Designing a minibinder against histone H1-like protein Hc1

The target is histone H1-like protein Hc1 from Cytophagales.

Target sequence: MQICVLKNNEMKKFEELKTLVSSLEEDMDKFYNKQNGAAGTRLRKAMQDMKNLAQEIRTEVQETKNKEA

Starting binder sequence: MSIEELIKEFEELLETLRELGNPVAAAALAILLAFMEKYRPKAEKNPELRKDMIENLKEFLIVPKDMKEIAEIIEERKKAKEKSS

The two are predicted to dock like this:
Amino acid sequence: MQICVLKNNEMKKFEELKTLVSSLEEDMDKFYNKQNGAAGTRLRKAMQDMKNLAQEIRTEVQETKNKEA
Amino acid sequence: MSIEELIKEFEELLETLRELGNPVAAAALAILLAFMEKYRPKAEKNPELRKDMIENLKEFLIVPKDMKEIAEIIEERKKAKEKSS
């Protein structure tokens, strides 16, 4: 609903987050159904990437708020 | 924390994100939660997979917490713009 309030860079990062999450299905299947260790490692890296991306978005949104205050 | 407890906390954060009007973040997290739920039965049966899913859920919970803060800031920006215009 509030997507139109986001800056273009913030929206781009939200779309990247969504894309990253959508990309996990293949590795989740490989790890949990086939017990593929490499897929498990990629899943953990992807979780860290999602965490880092969320923190980047938070920082950018916070900096915008501080600038306007 | 158990997988069940972590999933419940995740669901609560998801519902909060939906109420705050951040549908992109909520959709992304709902997709991941659905993946976790899909594979939960296999993880519960295998101690190594169970440990891995718990670690992933713990690390992943940081994401919806950050998204909740983002949604609160966006809501504040909306109110400030309406007041300032």
């Amino acid at each position: 609903m509030q997507i139109c309030v986001l800056k273009n860079n913030e929206m781009k990062k939200f779309e990247e987050l969504k894309t990253l999450v959508s990309s996990l299905e293949e590795d989740m299947d490989k790890f949990y159904n086939k017990q593929n260790g490499a897929a498990g490692t990629r899943l953990r890296k992807a979780m860290q990437d999602m965490k880092n991306l969320a923190q980047e978005i938070r920082t950018e949104v916070q900096e915008t708020k501080n600038k306007e205050a | 924390m158990s997988i069940e407890e972590l999933i419940k906390e995740f669901e609560e954060l998801l519902e909060t994100l939906r109420e705050l009007g951040n549908p992109v973040a909520a959709a992304a997290l709902a997709i991941l939660l659905a993946f976790m739920e899909k594979y939960r039965p296999k993880a519960e049966k295998n101690p190594e997979l169970r440990k891995d899913m718990i670690e992933n859920l713990k690390e992943f919970l940081i994401v919806p917490k950050d998204m909740k803060e983002i949604a609160e800031i966006i809501e504040e920006r909306k109110k400030a713009k309406e007041k300032s215009s």

All structures and effects on binding here are a prediction model's estimates, plausible but not measured.

1. D52, in the binder's third helix, rests against target F31 and forms a salt bridge with target R44. Does the D52F variant outperform the starting design at binding? No, it is predicted to underperform, and it cannot be placed reliably on the target. Losing the charge that pairs with R44 is a likely cause.

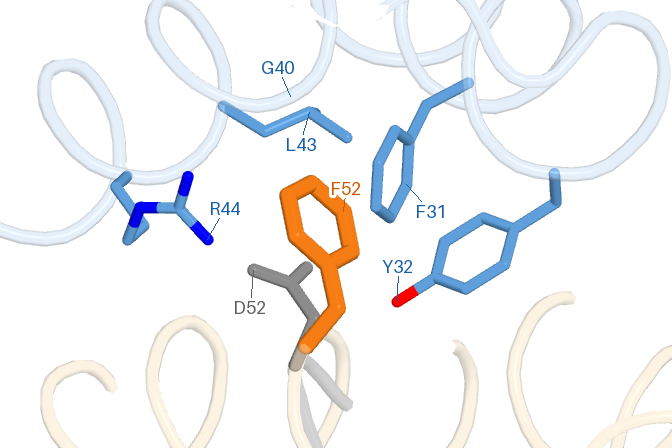
D52F overlaid on the earlier pose near target F31 and R44, with the old side chain gray, the new one orange and target residues blue. Each close-up shows one of several predicted models, with close polar atoms joined by dashes; the text goes by what most predictions agree on, which may be fewer bonds.

2. Binder A43, in the second helix, touches target Y32. Would A43V make this a poorer binder? Yes, a poorer one in the prediction. No dependable binding arrangement emerges, perhaps because branched valine needs more room than this spot offers.

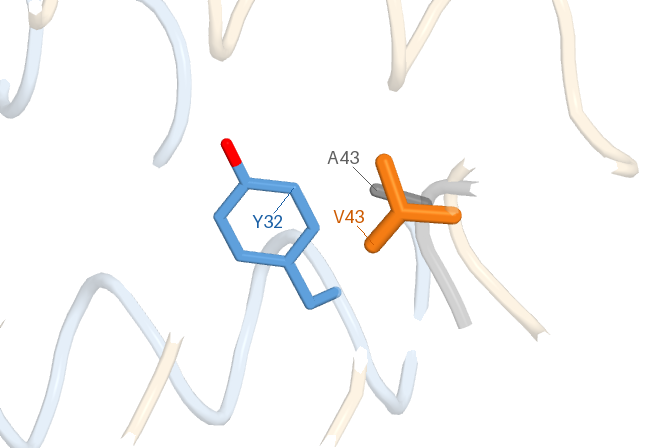
A43V overlaid on the earlier pose beside target Y32.

3. Binder I74, late in the third helix, lies against target V5 and L6. Does I74V strengthen binding? No, predicted binding stays about the same, and the mutation is not kept. Valine reaches the same loop residues, so isoleucine's extra carbon appears dispensable.

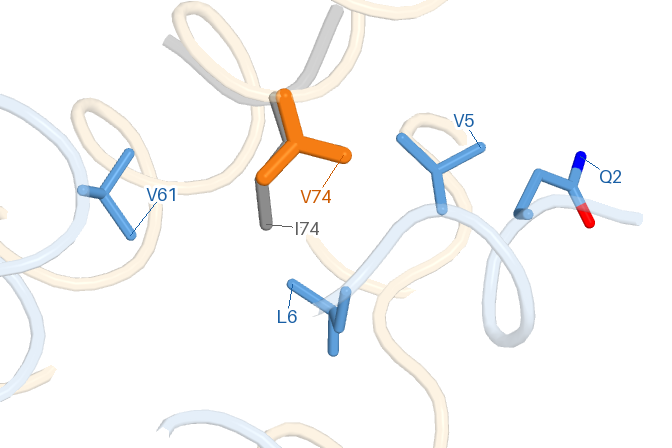
I74V among target Q2, V5, L6 and V61.

4. Binder L49, early in the third helix, meets target F31, Y32 and Q35. Is binding worse or better with L49T? Worse, by prediction, and the variant's placement is uncertain. Shorter, more polar threonine probably covers the target's aromatic rings less well.

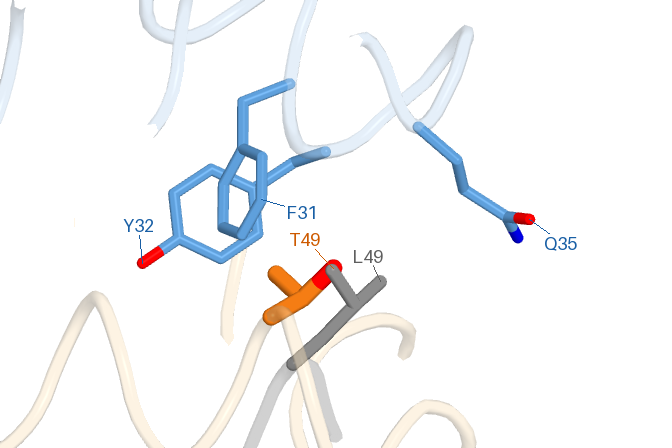
L49T overlaid on the earlier pose near target F31, Y32 and Q35.

5. Binder R77, in the third helix, pairs with the charge of target E10 and touches target T64. Does the R77L variant outperform the current lead, still the starting design? No, it is expected to underperform. No trustworthy complex is found. Leucine cannot form the salt bridge, which may matter in this design, though its branched shape could also be responsible.

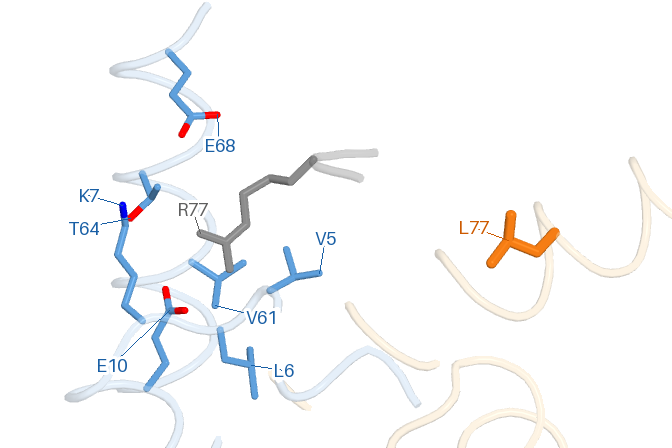
R77L overlaid on the earlier pose near target V5, E10 and T64.

6. Suppose L49G removes the binder side chain that contacts target F31, Y32 and Q35. Would the design become a poorer binder? Yes, the model rates it poorer and cannot settle on a pose. Together with L49T, this suggests a need for nonpolar bulk here, and glycine may also loosen the helix.

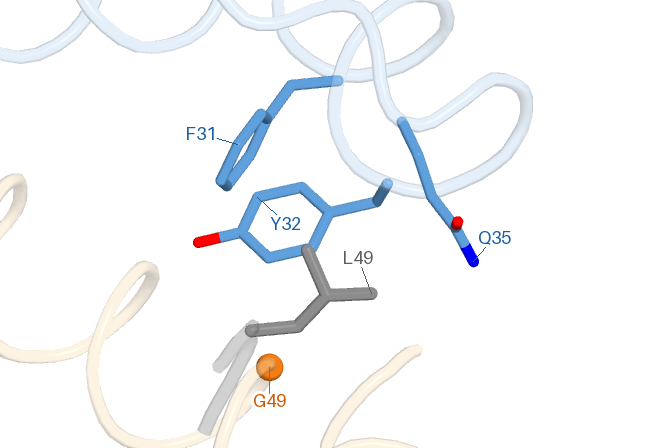
L49G overlaid on the earlier pose near target F31, Y32 and Q35.

7. Binder I31, in the second helix, leans on target V21. Does I31V strengthen binding? No, computed binding stays about the same, so isoleucine remains. Valine also reaches V21, and either side chain seems sufficient for this nonpolar contact.

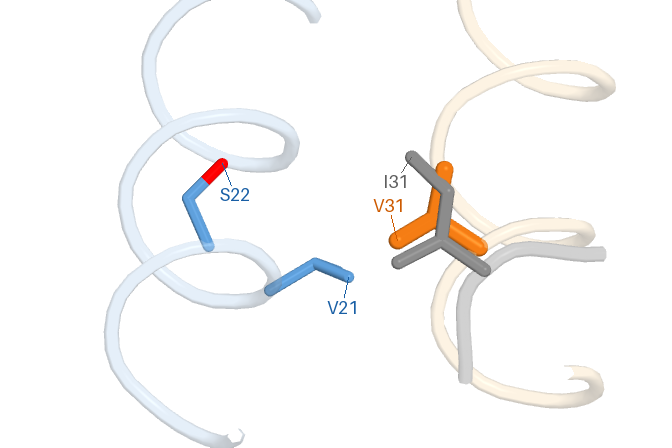
I31V beside target V21 and S22.

8. Binder E69, in the third helix, makes a salt bridge with target R58. Is binding worse or better with E69K? Neither; the prediction is essentially unchanged, and glutamate stays. Lysine only grazes R58, and binder L32 loses touch with target M50. Tolerance of a reversed charge suggests that this bridge contributes little.

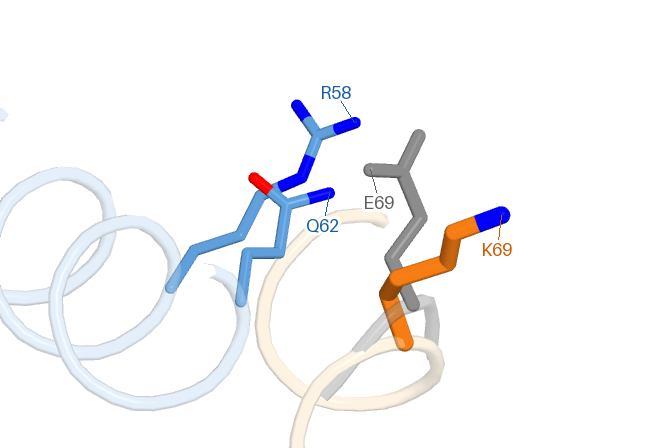
E69K beside target R58 and Q62.

9. Binder F35, in the second helix, lies across target E25 and M28. Does the F35Q variant outperform the current lead? No, they are predicted to perform alike, and the lead stands. Glutamine retains only E25. Binder K42 gains a hydrogen bond to target N33, while binder V24 leaves target F14 and binder K38 loses its bridge to E25. The gain may offset the losses.

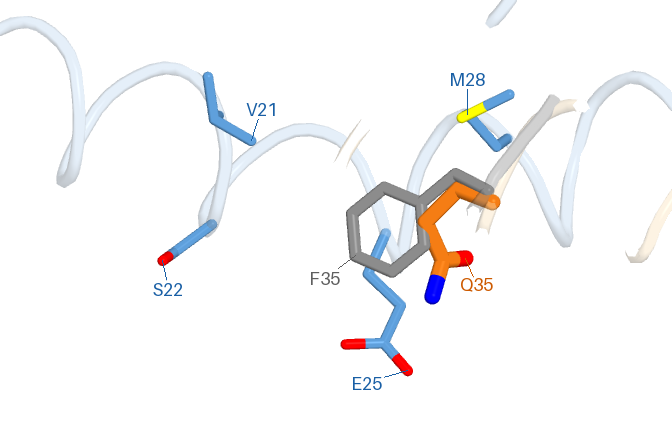
F35Q among target V21, S22, E25 and M28.

10. Binder D66, in the third helix, sits against target R58. With D66I, would the design become a poorer binder? No, it is predicted to be a far better one and becomes the current lead. Isoleucine contacts both A54 and R58 of the target. Elsewhere, binder P23 meets target I3, binder F35 reaches target L24, and the backbone of binder A71 hydrogen-bonds to target Q2. A nonpolar side chain probably suits alanine and the hydrocarbon stem of arginine better than aspartate does.

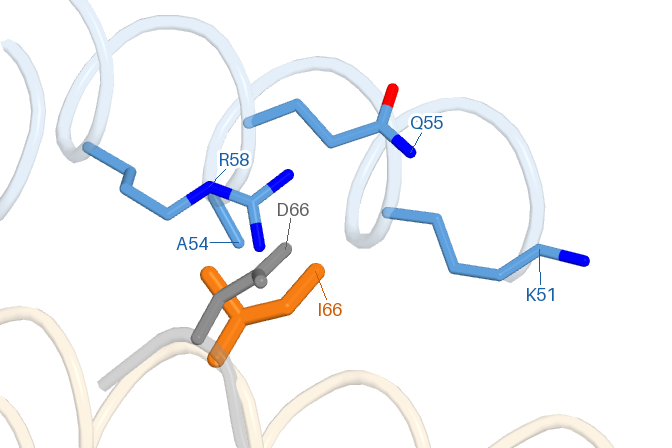
D66I among target K51, A54, Q55 and R58.

11. In the new lead, binder R77 bridges to target E10, hydrogen-bonds to the target's V5 backbone and touches its V61, T64 and K65. Does R77M strengthen binding? No, modelled binding stays about the same, and arginine is retained. Methionine lies against V5, T64 and K65. Binder I31 gains target K18, while contacts with target Q2 and I3 are lost. The contrast with R77L may reflect methionine's flexibility or a more forgiving lead.

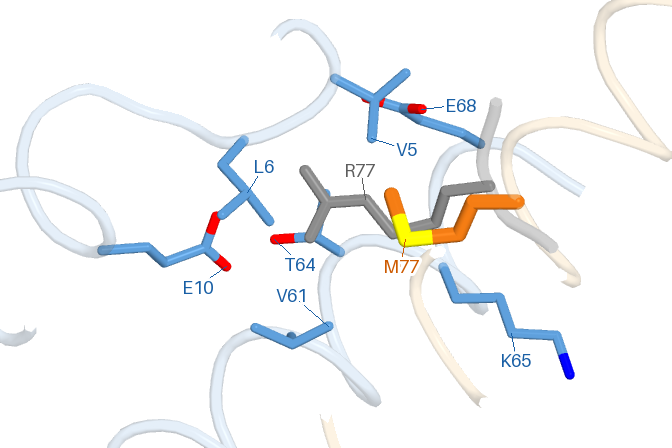
R77M near target V5, E10, T64 and K65.

12. Binder Y39, in the second helix, contacts target M28, D29 and Y32, with a hydrogen bond to D29. Is binding worse or better with Y39K? Worse, the model predicts. Lysine keeps Y32 and forms a salt bridge with D29 but gives up M28. Other binder residues lose contacts with target I3, F14 and L24, although I66 gains target Q55. The charge pair apparently cannot replace the ring's broad packing.

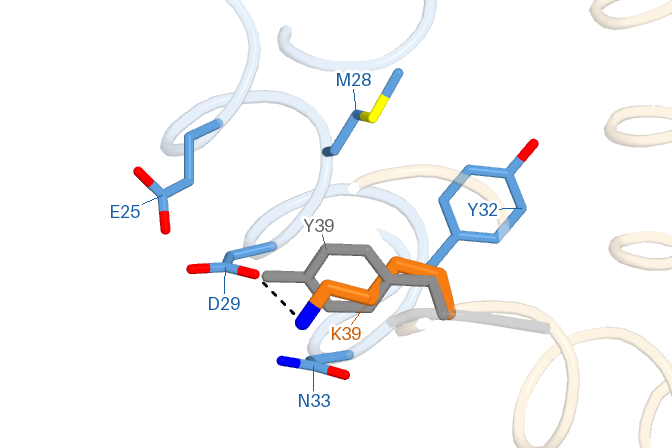
Y39K near target M28, D29 and Y32.

13. Binder M36, in the second helix, now only brushes target M28. Does the M36V variant outperform the current lead? No, their computed binding is alike, so methionine stays. Valine is just as peripheral, which may explain the tolerance. The binder gains contacts with target Q2, E15 and K18, and its M67 loses target A54, with no evident net effect.

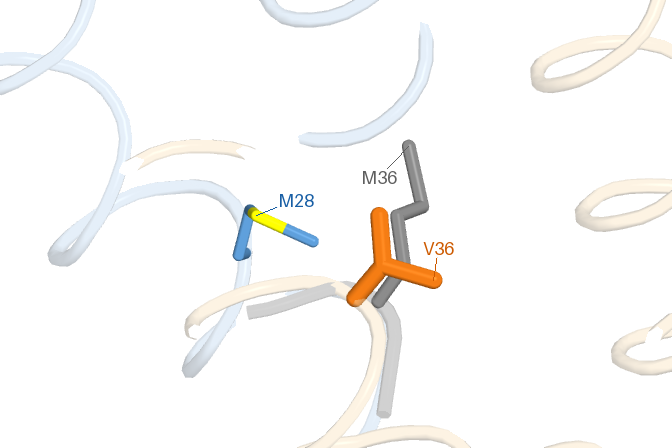
M36V beside target M28.

14. Binder I74 now nestles among target Q2, L6 and V61. Would I74F make the design a poorer binder? Yes, it is expected to be poorer. Phenylalanine trades Q2 for target C4. Binder L20, P23 and F35 lose target Q2, I3 and L24 respectively, while binder I66 gains target Q55. Since valine is tolerated in round 3, the ring may be too bulky beside the target's N-terminal segment.

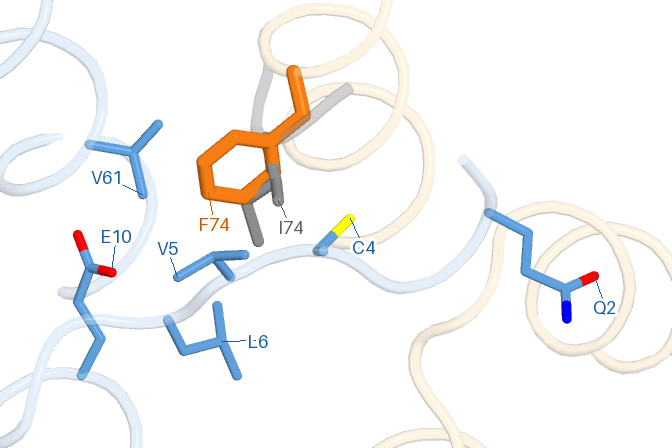
I74F near target Q2, C4, L6 and V61.

15. Binder A71, in the third helix, hydrogen-bonds through its backbone to target Q2. Does A71R strengthen binding? No, predicted binding gets weaker. Arginine finds no lasting partner on the target, and binder L20 and I74 also lose Q2. The long side chain may displace the target's N-terminus.

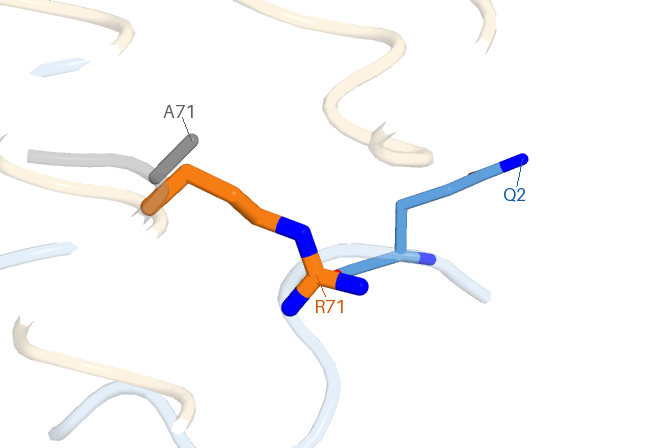
A71R beside target Q2.

16. Binder E76, in the third helix, lies along target K65 and forms a salt bridge with it. Is binding worse or better with E76Q? Neither; it is modelled as about equal, and the mutation is dropped. Glutamine keeps the contact without the charge, suggesting that this bridge is optional.

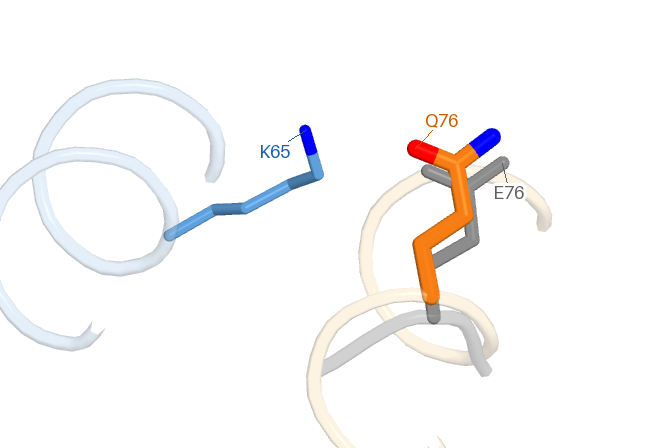
E76Q beside target K65.

17. Next along the helix, binder E75 makes only glancing contact with target Q2. Does the E75R variant outperform the current lead? No, they perform alike in the prediction, and glutamate stays. Arginine makes no consistent target contact. Binder P23 loses target I3 and binder A71 loses its bond to Q2, so neither interaction seems essential.

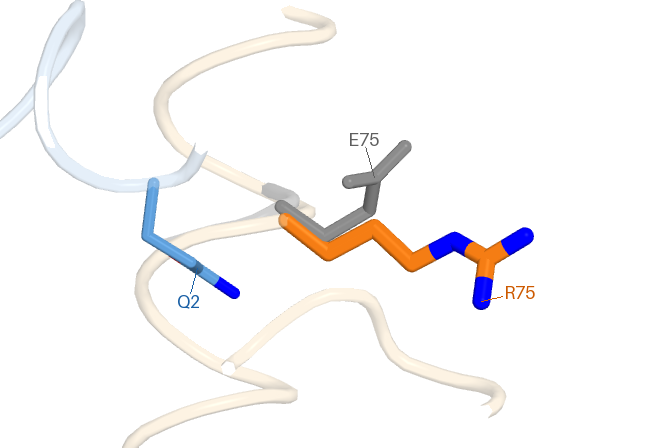
E75R beside target Q2.

18. Binder N22, in the loop before the second helix, rests on target F14. Would N22D make this a poorer binder? Yes, a poorer one by the model's estimate. Aspartate touches target Q2 instead. Binder V24 also leaves F14, binder P23 and A71 lose target I3 and Q2, and binder I66 gains target Q55. A negative charge is probably unwelcome against the nonpolar ring.

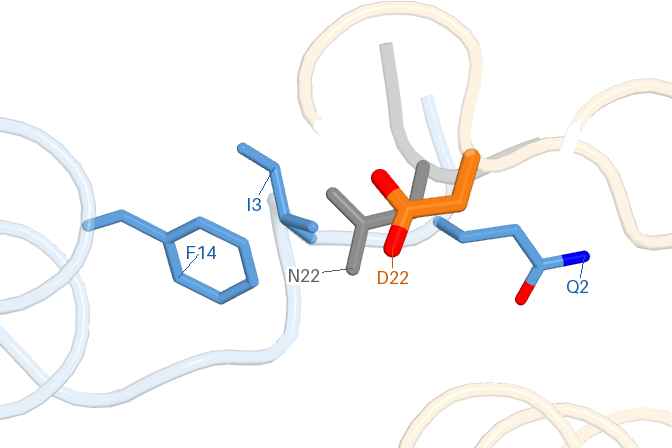
N22D near target Q2, I3 and F14.

19. Binder V63, in the third helix, contacts target M50 and K51. Does V63I strengthen binding? Yes, it strengthens predicted binding and is kept. Isoleucine retains only M50, while binder E59 gains target M47 and binder I31 gains target K18. Binder G21 replaces L20 in making a backbone hydrogen bond to target Q2. The extra carbon may fit more snugly against M50, though the residue's own contacts do not explain the gain.

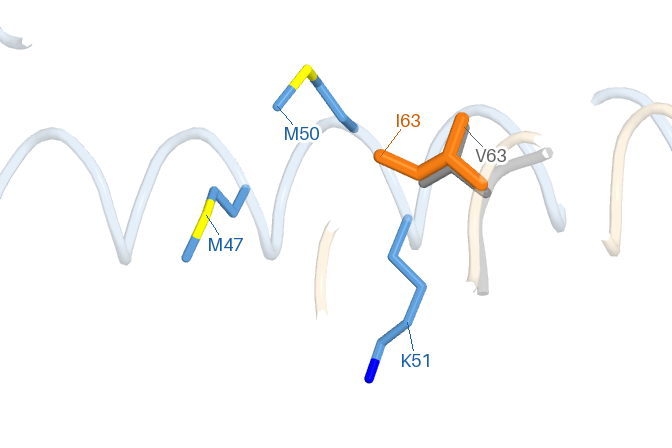
V63I among target M47, M50 and K51.

The best design overall carries D66I and V63I. It is predicted to bind far better than the starting design, and its interface is modelled with confidence.

Final binder sequence: MSIEELIKEFEELLETLRELGNPVAAAALAILLAFMEKYRPKAEKNPELRKDMIENLKEFLIIPKIMKEIAEIIEERKKAKEKSS

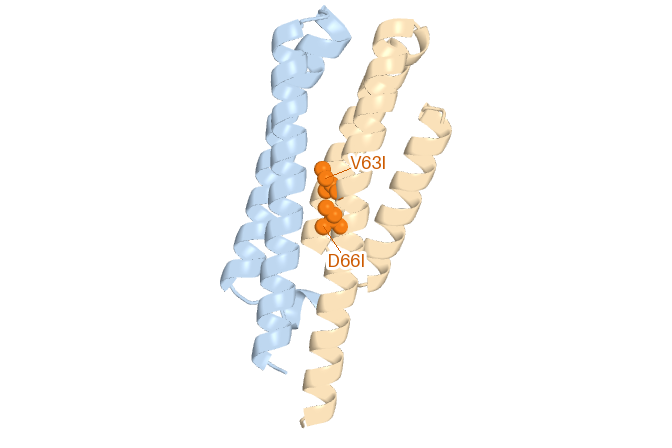
The final complex, with the target pale blue, the binder pale orange and the side chains changed by D66I and V63I as orange spheres.

For this target, the predictions favor a long, mostly nonpolar face on the binder's second and third helices. Isoleucine at binder position 66, against target A54 and R58, brings the largest gain, and isoleucine at 63, against target M50, adds to it. Around target M28, F31 and Y32, they favor a binder with tyrosine at 39, small alanine at 43, leucine at 49, and aspartate at 52 to pair with target R44. Near target F14 and the N-terminal segment, they favor neutral asparagine at binder position 22, alanine at 71 and isoleucine or valine at 74. Arginine or methionine serves at binder position 77 once D66I is present.

The predictions argue against adding bulk at binder positions 43, 52, 71 or 74, shrinking 49, putting aspartate at 22 or lysine at 39 and, at least in the starting design, using leucine at 77. Binder positions 31, 35, 36, 69, 75 and 76 tolerate the mutations tried without benefit. Overall, the model rewards well-fitted nonpolar packing more consistently than salt bridges.